Researcher: The target is a BLUF domain-containing protein from a Gammaproteobacteria bacterium, and the binder is a 74-residue minibinder.

Target sequence: MFYMLYISSAAKPMNYDELTALLRQCRENNRQHDITGMLLYQHETFMQMLEGEKQAVLDLFDTIKNDSRHTGIHLVHSGDIDQRNFKDWSMGFFNMDRAGEFPEYKDFITENIALKSFREDSKKAYEFMTLFTMITPESFL

Starting binder: GIKEVILSHVAKYKVDSKTAREFLEKIAEKYGKELKDDKGAEKLARVALFMVFNLMTEEEIIAKLDKAAEKLNQ

Where does the binder sit?

Modeller: Its third helix lies against a hydrophobic surface that includes the target's Phe94, Phe102, Pro137 and Phe140, bordered by acidic Glu101, Glu104 and Glu138. The loop after that helix reaches the target's Tyr16, Leu19, Leu23 and Phe93. All structures and binding effects here are computed estimates, untested by experiment.

Researcher: Each step mutates the working design, the best binder so far. Would Tyr13Lys, Ala20Thr and Lys64Arg together be worth keeping?

Modeller: No, predicted binding declines sharply. Originally, binder Tyr13 rests against target Glu101, Ala20 against target Tyr16, and Lys64 forms a salt bridge with target Glu138. The variant has no reliable placement, so the loss can't be traced to any one mutation.

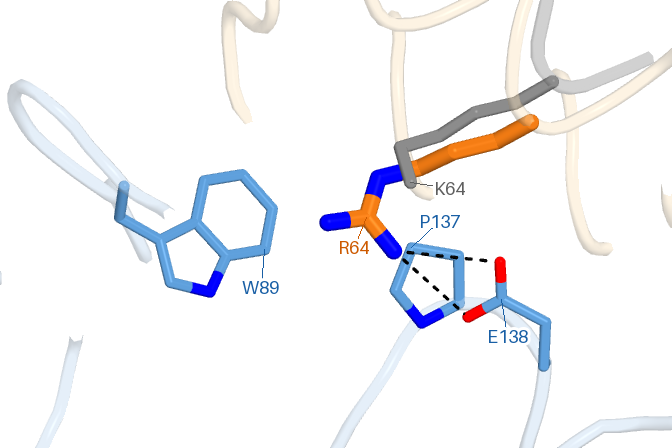
Binder Lys64Arg near target Trp89, Pro137 and Glu138, with the old side chain gray, the new one orange and target residues blue. Dashes in these pictures mark polar contacts in a single prediction; the text goes by what most predictions agree on, which may be fewer bonds.

Researcher: With Leu55His, Met56Ile and Leu72Tyr, would the binder hold on more firmly?

Modeller: No, far less firmly, by prediction. The binder's loop residue Leu55 nestles among target Tyr16, Leu19, Leu23 and Phe93. Its neighbor Met56 touches target Trp89, while Leu72, in helix 4, grazes target Leu141. Polar histidine may suit that greasy pocket poorly, but the mutations come together and the new pose is uncertain.

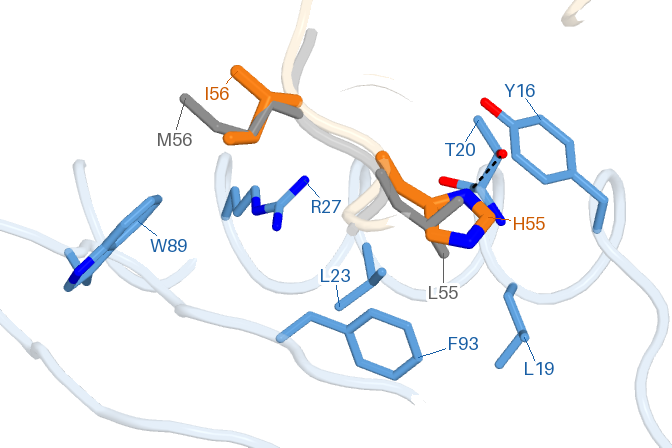
Binder Leu55His and Met56Ile with target Tyr16, Leu19, Leu23, Arg27, Trp89 and Phe93.

Researcher: Should I prioritize His9Asp, Lys64Glu and Leu72Thr?

Modeller: No, expected binding falls steeply. Binder His9, in helix 1, hydrogen-bonds to target Glu101, and Lys64 pairs with target Glu138. Acids at both positions could turn attraction into repulsion, though without a dependable pose that is only an inference.

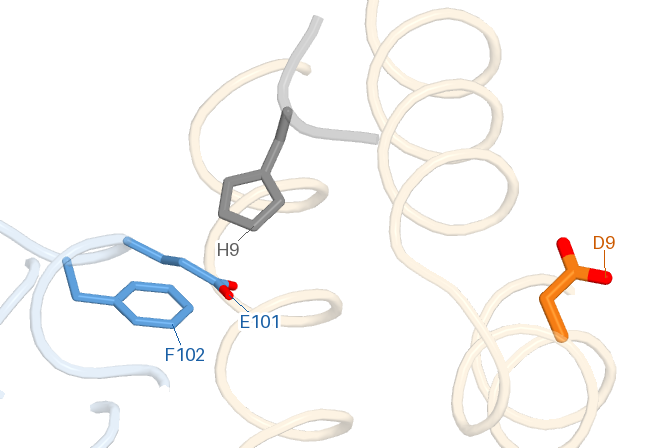
Binder His9Asp beside target Glu101 and Phe102, with the variant laid onto the earlier pose.

Researcher: What is the expected affinity change for Leu55Ile alone?

Modeller: A decrease. Besides filling its pocket, binder Leu55 makes a backbone hydrogen bond to target Arg27. Isoleucine is similarly hydrophobic but branches nearer the backbone. The variant doesn't dock convincingly, so contacts offer no explanation.

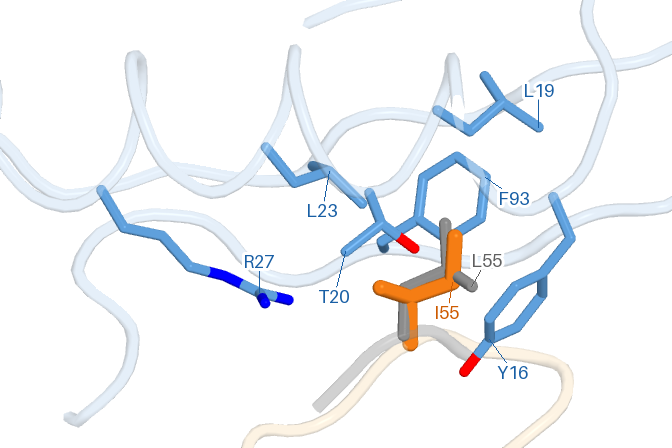
Binder Leu55Ile among target Tyr16, Leu19, Thr20, Leu23, Arg27 and Phe93.

Researcher: Would Thr19Glu be worth adopting?

Modeller: No, modelled binding declines. Binder Thr19, in helix 2, hydrogen-bonds to target Asp17. Glutamate instead puts a negative charge beside that acid, which probably repels it. Binder His9 also loses contact with target Phe102.

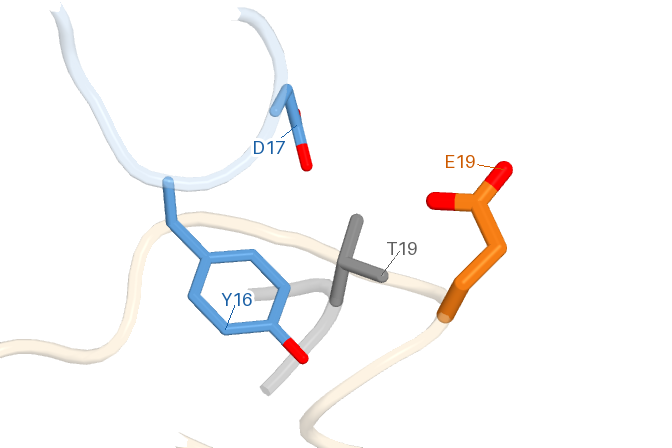
Binder Thr19Glu near target Tyr16 and Asp17.

Researcher: Would Ser17Lys, Lys43Glu and Arg46Val give a firmer hold?

Modeller: No, a much weaker one is predicted. Binder Ser17 touches target Tyr16, and Lys43 skims target Phe140 and Leu141. Binder Arg46, in helix 3, forms a salt bridge with target Glu104, hydrogen-bonds to the Glu101 backbone and lies against Phe102 and Phe140. Valine can't supply those polar bonds, but the pose is unresolved and any of the mutations could contribute.

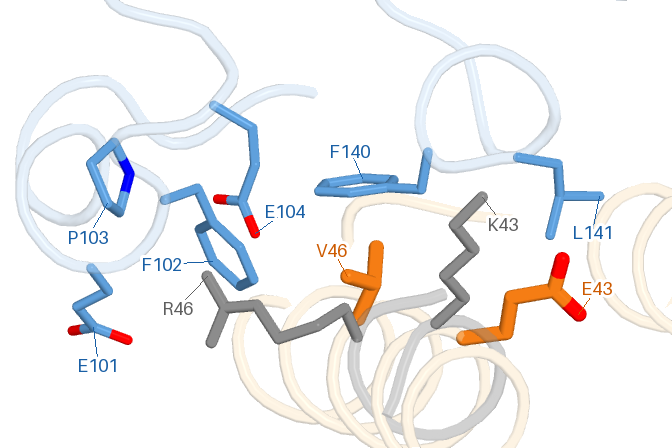
Binder Arg46Val and Lys43Glu near target Glu101, Phe102, Glu104, Phe140 and Leu141, with the variant laid onto the earlier pose.

Researcher: Should Lys43Arg be a priority?

Modeller: No, predicted binding falls. Arginine keeps the charge and settles against target Leu141, which lysine only brushes. That added contact doesn't account for the decline.

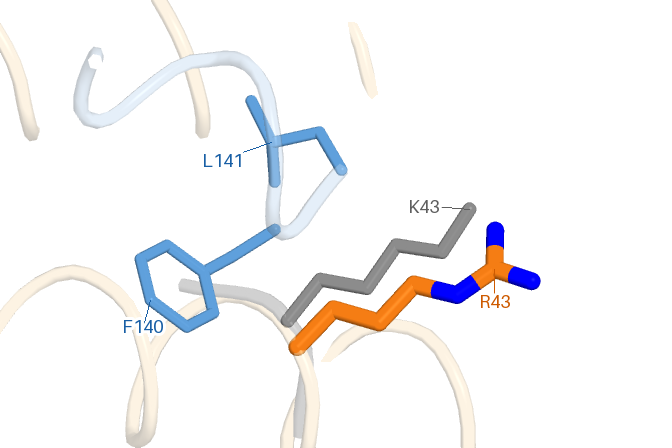
Binder Lys43Arg beside target Phe140 and Leu141.

Researcher: What affinity change is expected from Arg46Asp, Met51Phe and Leu72Phe?

Modeller: A large decrease. Aspartate replaces the binder arginine that pairs with target Glu104, plausibly creating repulsion. Binder Met51, which lies on target Pro137, and peripheral Leu72 both become rigid aromatics. With no trustworthy pose, these effects can't be separated.

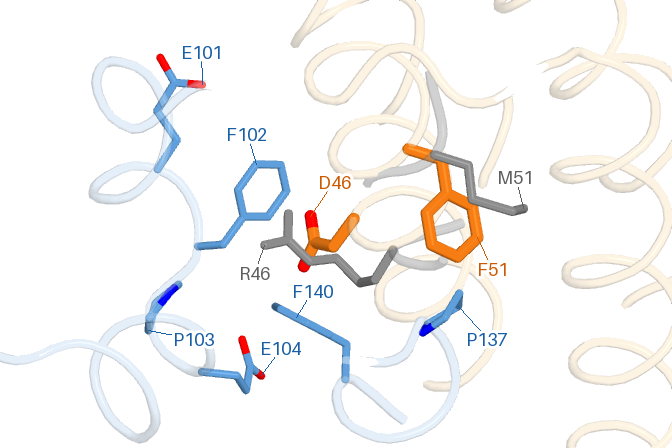
Binder Arg46Asp and Met51Phe with target Glu101, Phe102, Glu104, Pro137 and Phe140.

Researcher: Would Leu55Pro be worth keeping?

Modeller: No, computed binding declines sharply. Proline lacks leucine's reach into the target pocket and restricts the loop backbone, possibly disturbing its bond to target Arg27. No clear pose emerges to confirm either explanation.

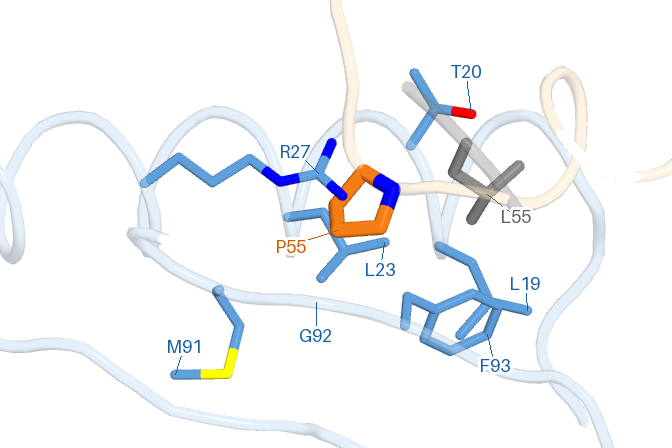
Binder Leu55Pro near target Leu19, Leu23, Arg27 and Phe93, with the variant laid onto the earlier pose.

Researcher: Would Phe53Leu make the binder hold more firmly?

Modeller: Yes, more firmly in the prediction, and this becomes the working design. Binder Phe53, in helix 3, touches target Tyr16, Arg98 and Phe102, whereas leucine retains just Phe102. A smaller hydrophobic side chain may let the helix seat more comfortably, though the contacts alone don't explain the gain.

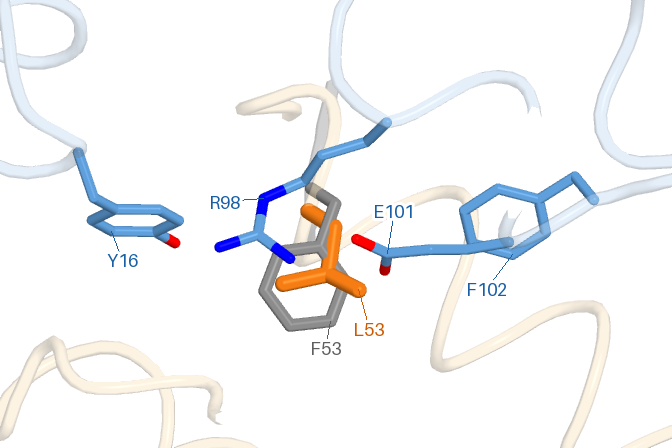
Binder Phe53Leu with target Tyr16, Arg98, Glu101 and Phe102.

Researcher: Should I prioritize Phe50Trp on that design?

Modeller: No, expected binding falls steeply. Binder Phe50, in helix 3, sits among target Phe94, Phe102, Tyr105, Ile135, Pro137 and Phe140. Tryptophan keeps all but Tyr105. Binder Leu53 gains target Arg98, but Thr19 loses its bond to target Asp17 and Arg46 leaves target Phe102. In these surroundings, the larger ring may shift the binder.

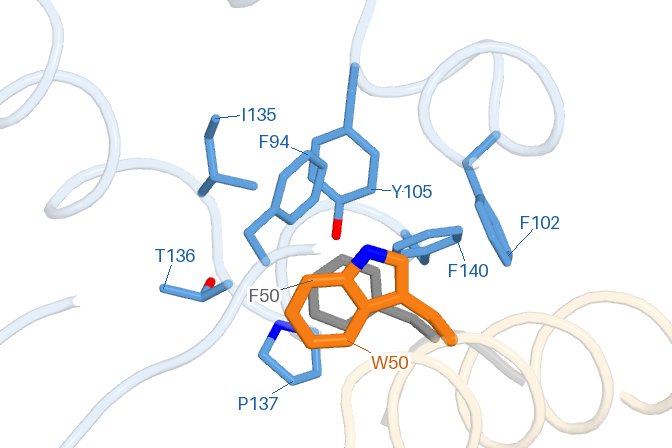
Binder Phe50Trp among target Phe94, Phe102, Tyr105, Ile135, Pro137 and Phe140.

Researcher: What is the expected affinity change for Tyr13Met, Val47Met and Leu55Ile?

Modeller: An increase, so all three enter the working design. Binder Met13 keeps tyrosine's contact with target Glu101. Met47, in helix 3, covers target Pro137, Phe140 and Leu141, as valine does by now. Ile55 retains leucine's partners and adds target Thr20. Elsewhere, binder Leu53 gains target Arg98, while His9 lets go of target Glu101 and Thr19 of target Tyr16. This step alone can't apportion the credit.

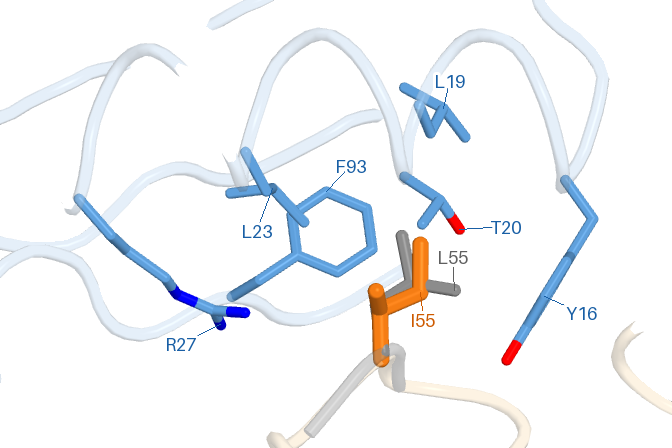
Binder Leu55Ile with target Tyr16, Leu19, Thr20, Leu23, Arg27 and Phe93.

Researcher: Would Met47Ile be worth adopting?

Modeller: Not especially; predicted binding barely changes, so methionine stays. Isoleucine keeps target Phe140 and Leu141 but misses Pro137, and binder Lys43 slips off target Leu141. The position seems to tolerate either hydrophobic shape.

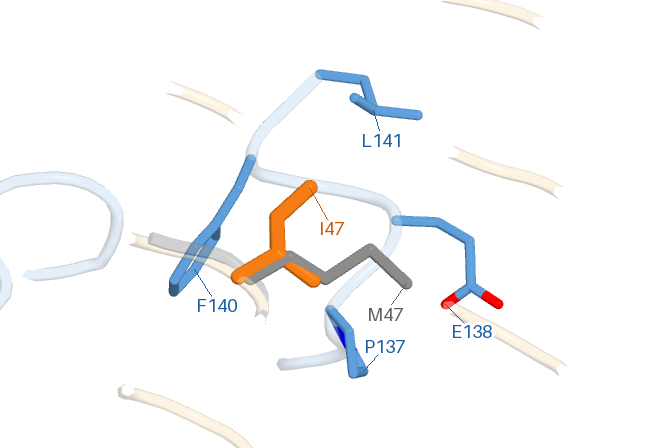
Binder Met47Ile near target Pro137, Glu138, Phe140 and Leu141.

Researcher: Would His9Leu, Phe50Trp and Asn54Met together give a firmer hold?

Modeller: Yes, a firmer one is predicted, and they are carried forward. Binder position 9 has no lasting target contact before or after. Trp50 now keeps all of phenylalanine's partners, including target Tyr105, and adds Ala99. Binder Asn54 touches target Phe94 and hydrogen-bonds to the Asn95 backbone; methionine trades that bond for packing across Phe94, Asn95, Arg98 and Ala99.

Binder Thr19 regains its bond to target Asp17 and Val52 gains packing on target Tyr16, while Arg46 loses the target's Glu101 backbone and Phe102. Since tryptophan alone scores poorly in the earlier design, its fit probably depends on its neighbors, but no single mutation can claim this gain.

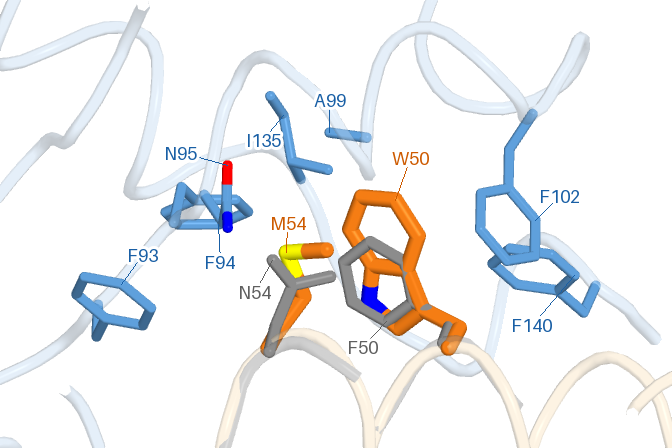
Binder Phe50Trp and Asn54Met with target Phe93, Phe94, Asn95, Ala99, Phe102, Ile135 and Phe140.

Researcher: Should I prioritize Met56Asp?

Modeller: No, modelled binding falls sharply. Binder Met56 now rests on target Pro137, whereas aspartate only grazes target Arg27 and Trp89. Binder Leu53 also loses target Arg98. A short, charged side chain apparently can't replace the hydrophobic contact.

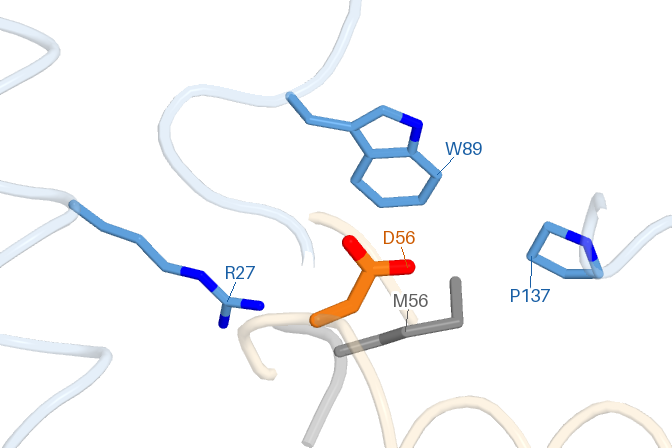
Binder Met56Asp near target Arg27, Trp89 and Pro137.

Researcher: What affinity change is expected for Ile55Leu?

Modeller: A decrease. Leucine keeps the pocket contacts and the backbone bond to target Arg27, but loses target Thr20. This isolates a predicted advantage for isoleucine here. The starting design prefers leucine, so the better shape seems to depend on the surrounding binder.

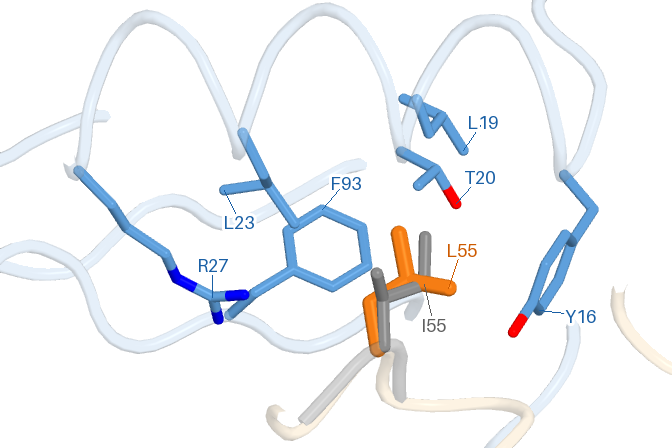
Binder Ile55Leu among target Tyr16, Leu19, Thr20, Leu23, Arg27 and Phe93.

Researcher: Which design is best overall?

Modeller: The one carrying His9Leu, Tyr13Met, Val47Met, Phe50Trp, Phe53Leu, Asn54Met and Leu55Ile. Its predicted binding is far better than the start's, and its interface is modelled with confidence.

Final binder: GIKEVILSLVAKMKVDSKTAREFLEKIAEKYGKELKDDKGAEKLARMALWMVLMIMTEEEIIAKLDKAAEKLNQ

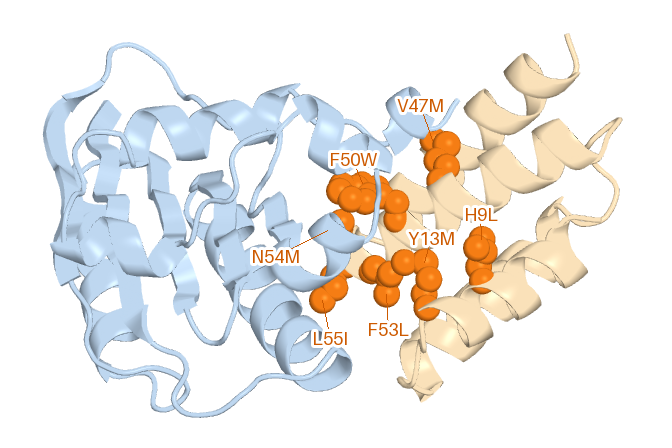
The final complex, with the target pale blue, the binder pale orange and side chains that differ from the start as orange spheres.

Researcher: What does this target want from a binder?

Modeller: The predictions favor a hydrophobic face on helix 3 and the following loop. Binder position 50 supplies an aromatic ring to the pocket around target Phe94 and Phe102, with tryptophan favored only alongside other mutations, including Met54. Leucine is preferred to phenylalanine at 53, and methionine or isoleucine serves at 47. Position 55 wants a branched hydrophobic residue near target Tyr16 and Phe93, isoleucine in the final setting, and 56 favors methionine over aspartate.

Around that core, the favored designs keep binder Thr19 bonded to target Asp17, and Arg46 and Lys64 paired with target Glu104 and Glu138, although neither salt bridge is tested alone. The predictions argue against acids facing the target's acids, proline at 55 and arginine at 43, and against assuming that a mutation behaves the same once its neighbors change.